Q: The target is 3-isopropylmalate dehydratase from Priestia: MSGAISIISIIPYTYVERKIKRTQKVTIQHSKDMCLYTDNIQTENDCFHINSIFDISYKCVSKESGFLYLHTNQGMFAYTIHTDPAAFIAAYKDIKKKG

The starting nanobody, numbered sequentially along its chain, is: QVQLQESGGGLVQAGGSLRLSCAASGTDISIYVMGWYRQAPGKQREWVAGIFTDGSTIYADFVKGRFTISRDNAKNTVFLQMNSLKPEDTAVYYCNRPKEGGDRERGPWGKGTQVTVSS

A: All structures and changes in binding described here are predictions, not measurements.

Q: The first trial is P98F, in the binder's CDR3. The starting design has no reliable pose, so the proline's contacts are unknown. Is predicted binding better or worse?

A: Worse. The variant has no reliable pose either, so contacts cannot explain the drop. The starting design remains the template, the best so far, on which each trial is built.

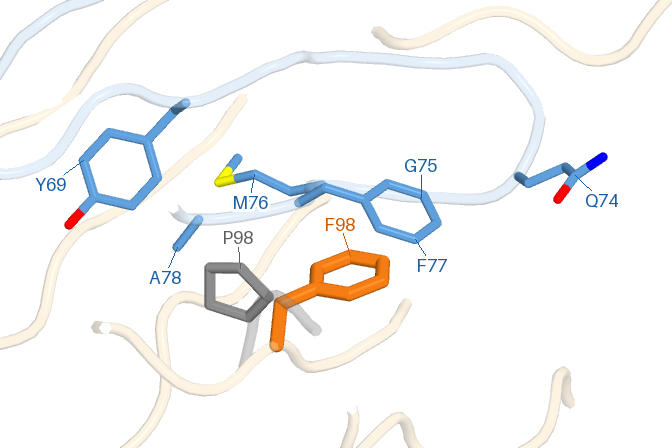
P98F near target Y69, M76 and F77, with the old side chain gray, the new one orange and target residues blue. Throughout, dashed lines are the polar contacts of just the one model drawn; the text counts only contacts that most of the models share.

Q: Describe the change in predicted affinity from M34S in CDR1 with G102Y in CDR3, neither site having known contacts.

A: Predicted affinity falls. The placement is still uncertain, and the two edits cannot be judged separately.

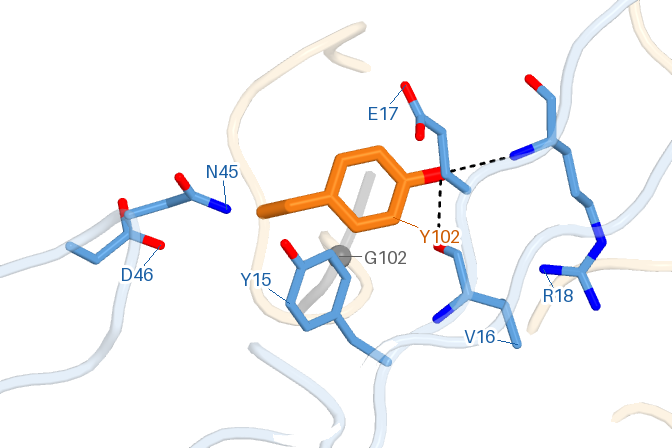
G102Y near target Y15, E17 and N45.

Q: Does D54T in CDR2, together with G102L, make the binder stick better? Again, the old contacts are unknown.

A: No, predicted binding is worse. The pair removes a negative charge and replaces a flexible glycine, but without a trustworthy pose the cause stays open.

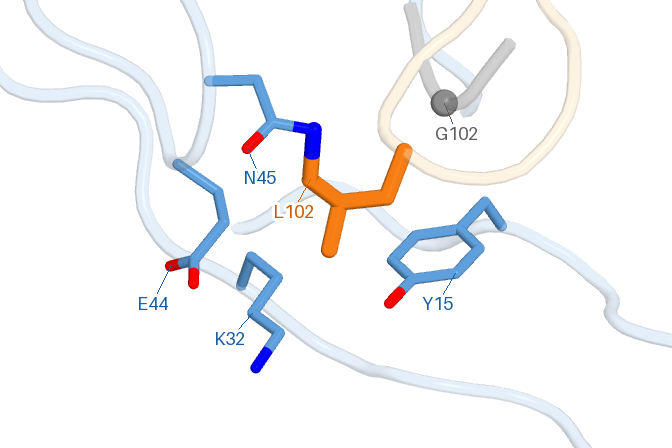
G102L near target Y15, E44 and N45.

Q: Determine whether predicted binding rises after D54S with G101R, in CDR3, on the same unplaced template.

A: No, it falls. No dependable pose emerges to show why, and both edits are dropped.

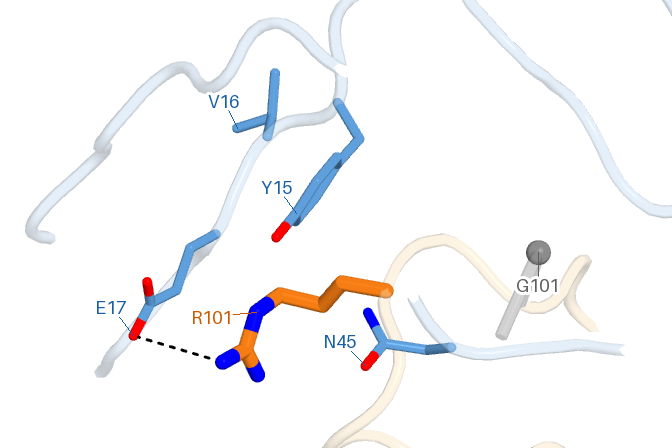
G101R near target Y15, E17 and N45, with the old binder laid onto the new pose.

Q: What does D103S do to affinity? This CDR3 aspartate has no known partner either.

A: It raises predicted affinity, and the binder now takes a credible pose. S103 only grazes target Y15, so the benefit may come from removing the charge or changing the loop's shape. D103S enters the template.

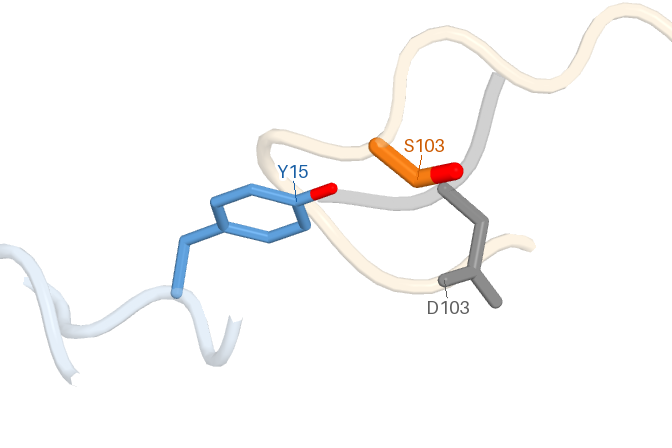
D103S beside target Y15.

Q: In CDR2, F52 rests against target K59 and Y69, and S56 hydrogen-bonds to that lysine. Say whether F52I with S56N hurts or helps.

A: It hurts predicted binding, and the pose becomes uncertain again. Losing the flat ring against the target's tyrosine is a plausible cause, though S56N may contribute.

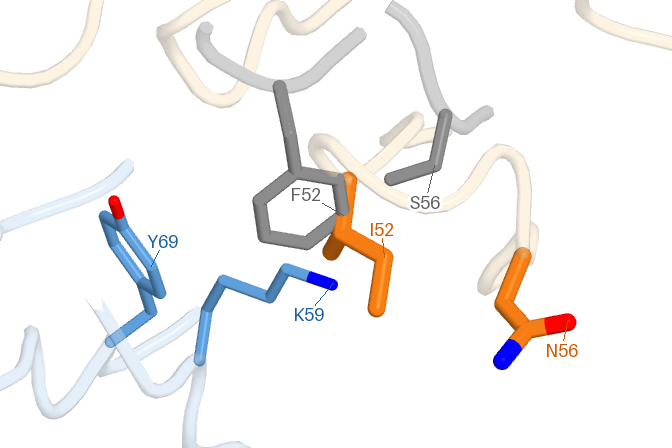
F52I and S56N near target K59 and Y69.

Q: Binder G102 hydrogen-bonds through its backbone to target N45. Is G102N predicted to bind better or worse?

A: Neither, it is about the same. The asparagine keeps that bond, packs against target Y13 and Y15, and hydrogen-bonds to both and to E44. These additions may only repay the cost of taking polar groups out of water. The template keeps glycine.

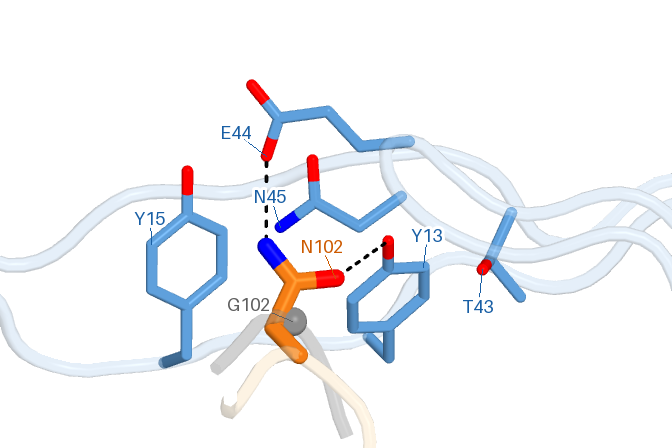
G102N among target Y13, Y15, E44 and N45.

Q: Describe the effect of S56D with E100P. The serine hydrogen-bonds to target K59, while the CDR3 glutamate just brushes target R18 and A78.

A: Predicted affinity rises, and both edits are kept. D56 forms a salt bridge with the lysine, and P100 lightly touches A78. Binder W47 and R106 also gain packing on target D55 and F77, respectively. The charge pairing is an appealing explanation, but proline may also help by stiffening the loop.

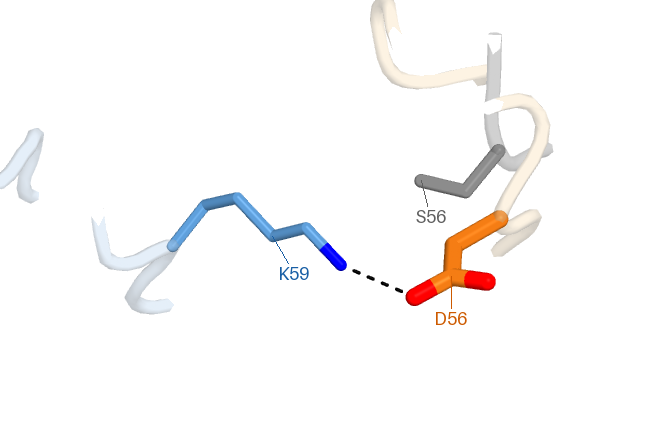
S56D beside target K59.

Q: Binder P98 lies against target M76. K99 packs on target F77, hydrogen-bonds to the backbone of Q74, and pairs backbone to backbone with M76 and A78. Does P98A with K99R improve binding?

A: Yes, predicted binding improves, and both join the template. A98 still packs on M76, and R99 keeps the backbone pairing and F77 contact, though not the Q74 bond. Binder Y37 gains hydrogen bonds to the backbone of target T72 and G75, and N96 meets M76, while V33 and R106 lose packing. Replacing proline may let CDR3 settle better along the target's strand.

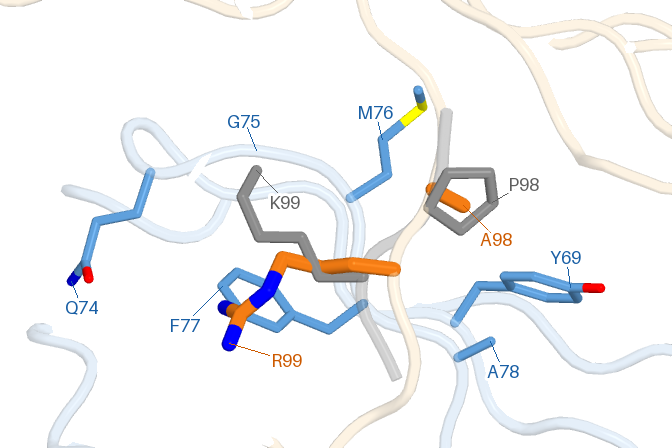
P98A and K99R along target Q74, M76, F77 and A78.

Q: Determine whether predicted binding rises after F52T, which replaces the ring lying on target K59 and Y69.

A: No, it falls sharply. Threonine scarcely reaches Y69 and no longer packs on K59, and binder Y37 loses its bonds to the target's backbone. This lone edit suggests that the site needs a broad packing surface.

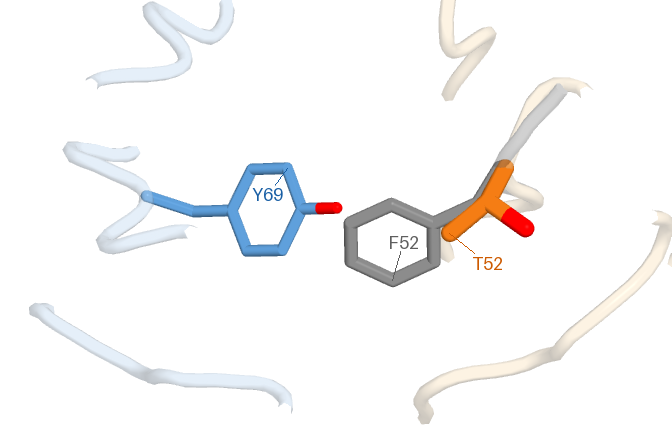
F52T near target Y69, with the old binder laid onto the new pose.

Q: What does F52W, at that same contact with target K59 and Y69, do to affinity?

A: It lowers predicted affinity. Tryptophan packs on both residues, but binder Y37 loses its bonds to target T72 and G75 and its packing on M76, despite new contacts from binder V33 and W109. The larger ring may fit less comfortably, although the contacts do not establish that.

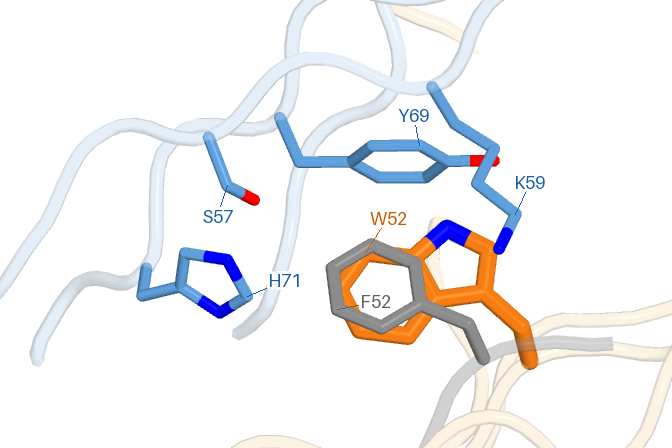
F52W among target S57, K59, Y69 and H71.

Q: Binder R99 pairs with the backbone of target M76 and A78 and packs on F77, while R104 packs against and hydrogen-bonds to target N45. Say whether R99K with R104H hurts or helps.

A: Neither; predicted binding holds steady, and the template is unchanged. Lysine preserves those contacts at 99, while H104 has no lasting partner. Either long side chain seems to serve at 99, and the N45 contact looks dispensable. Binder Y37 loses the same contacts as with F52W, so that loss alone is a poor guide to the outcome.

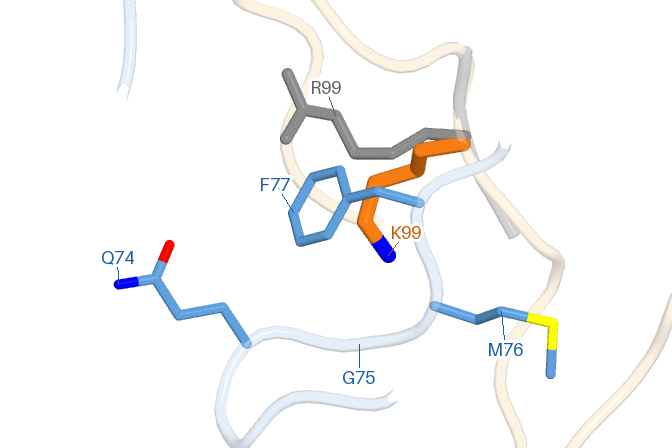
R99K beside target Q74, M76 and F77.

Q: Next comes F52Y with G107S. The phenylalanine packs on target K59 and Y69, and the CDR3 glycine has no steady contact. Better or worse?

A: Better; predicted binding improves, and both are carried forward. Y52 keeps the packing and adds a hydrogen bond to target S57, whereas S107 remains without a partner. That points to the hydroxyl, without isolating it. Elsewhere, Y37 again loses those contacts, while binder V33, Q44 and W109 gain packing on target M76, F54 and Q74, respectively.

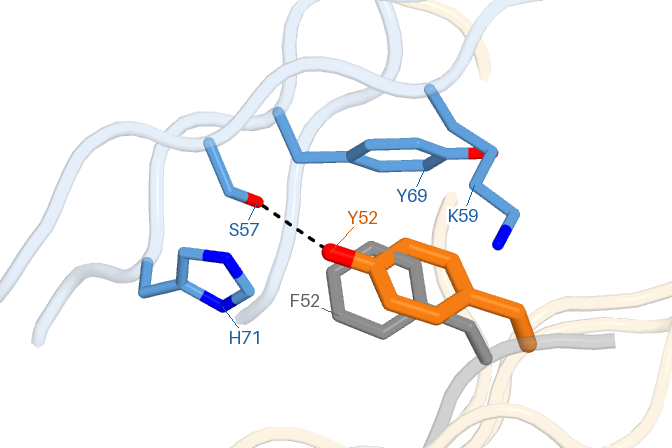
F52Y among target S57, K59, Y69 and H71.

Q: Describe the effect of G35Y with Y52A. The CDR1 glycine makes no steady contact, and the tyrosine engages target S57, K59 and Y69.

A: Predicted affinity falls steeply. Y35 packs on target G75 and M76 and bonds to the latter's backbone, but A52 only skims target F67 and Y69. Binder Y37 regains its bonds, while Q44 loses those to target N51, S52 and N73. The new ring apparently cannot replace the old one, and may itself disturb the fit.

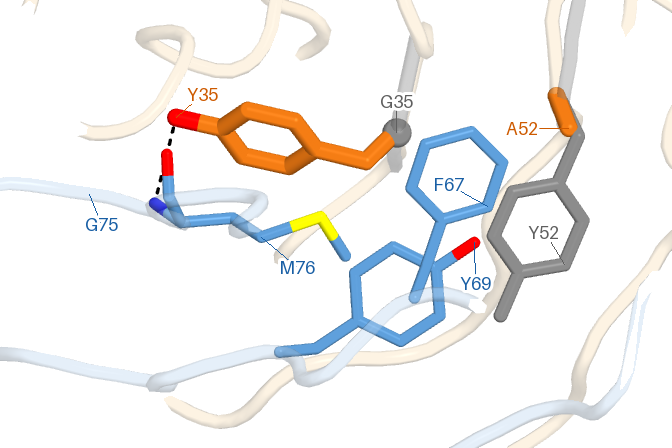
G35Y and Y52A near target F67, Y69, G75 and M76, with the old binder laid onto the new pose.

Q: Binder V33, in CDR1, packs on target Y69 and M76, and Y52 on target K59 and Y69 while bonding to S57. Does V33A with Y52I make the binder stick better?

A: No, predicted binding is worse. Of its two partners, position 33 retains only M76. I52 still packs on K59 and Y69 but cannot bond to S57, and binder Q44 loses its bond to target S52. Isoleucine is probably an incomplete substitute for the ring, though either edit could be responsible.

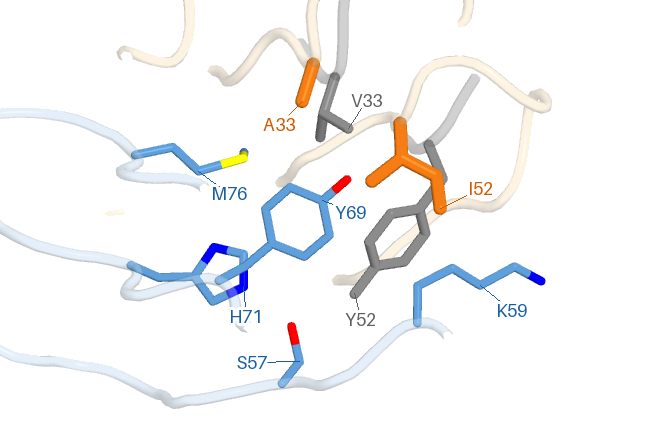
V33A and Y52I near target S57, K59, Y69 and M76.

Q: Determine whether predicted binding rises after V33A, T53I, G101Y and R106S together. V33 lies on target Y69 and M76, G101 pairs with the backbone of target A78, and T53 and R106 have no steady partners.

A: Yes, it rises, and all four enter the template. Y101 keeps the backbone pairing, packs among target Y13, Y15 and Y79, and hydrogen-bonds to target E44 and N45. A33 retains both partners, I53 grazes target F67 and Y69, and S106 makes no lasting contact. Binder G102 loses its N45 bond, and Q44 some contacts. A tyrosine suits this mixed aromatic and polar patch and is the likeliest contributor, but it is not tested alone.

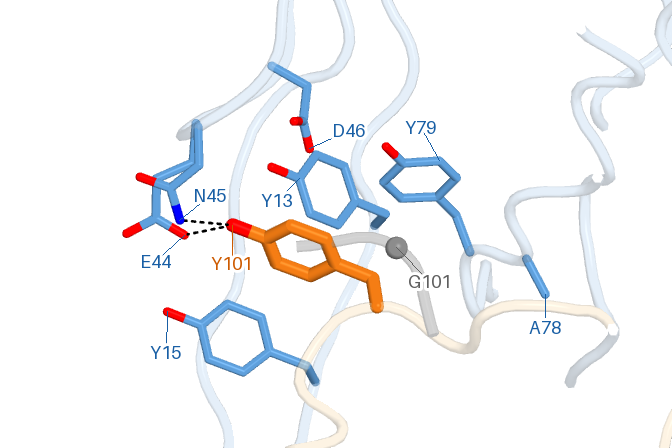
G101Y among target Y13, Y15, E44, N45 and Y79.

Q: What does Y52R do to affinity, replacing the tyrosine that contacts target S57, K59 and Y69?

A: It lowers predicted affinity greatly, and no reliable pose remains. Arginine removes the ring and would bring a positive charge close to the target's lysine, both probably unfavorable.

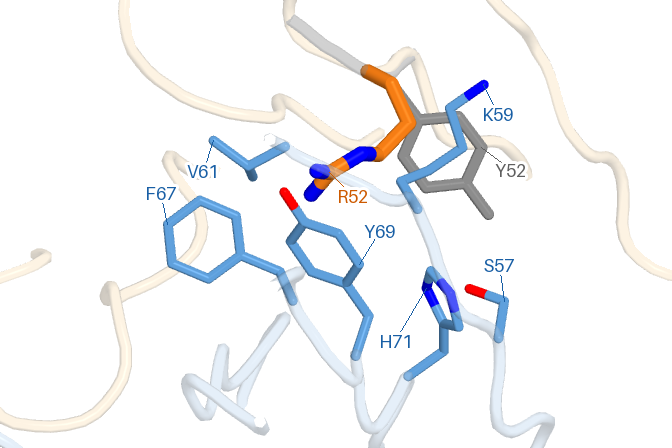
Y52R near target S57, K59 and Y69, with the variant laid onto the earlier design's pose.

Q: Say whether Y52M with A98M hurts or helps. Y52 has those same three partners, and A98 sits against target M76.

A: It hurts predicted binding badly. M52 packs on target Y69 and M76, giving up S57 and K59, and M98 shifts to target Y69 and A78. The lost tyrosine contacts and crowding at 98 are both plausible causes.

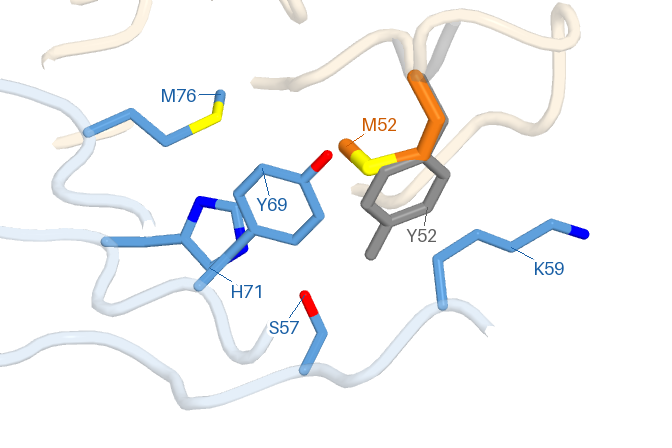
Y52M among target S57, K59, Y69 and M76.

Q: Consider Y52M, D54N, P100L and Y101M. On the target, Y52 contacts S57, K59 and Y69, D54 forms a salt bridge with K59, P100 brushes A78, and Y101 engages Y13, Y15, Y79, E44, N45 and A78. Better or worse?

A: Much worse, by prediction. M52 again lies on target Y69 and M76, N54 merely packs on K59, and L100 meets F67. M101 keeps the backbone pairing and packs on target F77, A78 and Y79, but loses the side-chain hydrogen bonds. Hydrophobic contact seems a poor exchange for two rings and a salt bridge, though the individual costs are unknown.

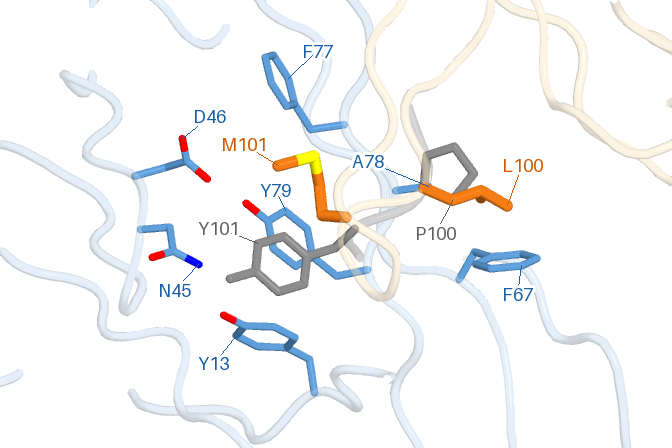
P100L and Y101M near target Y13, N45, F67, A78 and Y79.

Q: Which design comes out best overall?

A: The template carrying V33A, F52Y, T53I, S56D, P98A, K99R, E100P, G101Y, D103S, R106S and G107S. It is predicted to bind far better than the start, with a confidently modelled interface.

Its sequence is: QVQLQESGGGLVQAGGSLRLSCAASGTDISIYAMGWYRQAPGKQREWVAGIYIDGDTIYADFVKGRFTISRDNAKNTVFLQMNSLKPEDTAVYYCNRARPYGSRESSPWGKGTQVTVSS

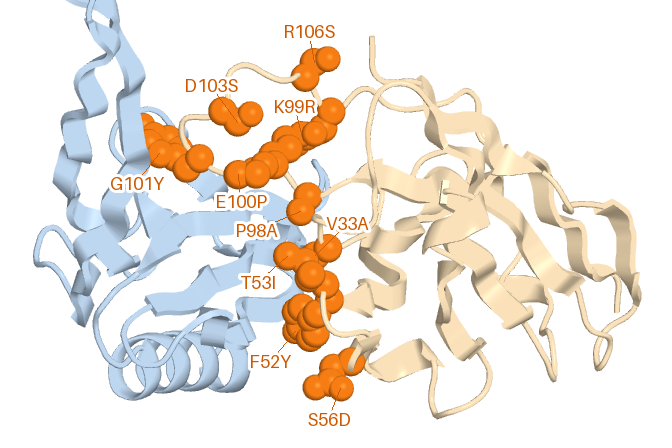
The whole final complex, with the target pale blue, the binder pale orange and side chains that differ from the start as orange spheres.

Q: What does this target want from a binder?

A: The predictions favor tyrosine at binder position 52, lying on target K59 and Y69 and bonding to S57, with aspartates at 54 and 56 pairing with that lysine. In CDR3, they favor arginine or lysine at 99 against target F77, backbone pairing with target M76 and A78, and tyrosine at 101 among target Y13, Y15 and Y79. Alanines at 33 and 98 suffice against target M76. The framework contributes too: binder Y37 and W109 meet the target around G75, E46 and W47 cover target F54, and Q44 bonds to target N73.

The predictions argue most clearly against a small, aliphatic, positive or oversized side chain at 52. More tentatively, they disfavor bulk at 98, aspartate at 103 and removing the charge at 54. Extra contacts alone, as with asparagine at 102, need not improve predicted binding.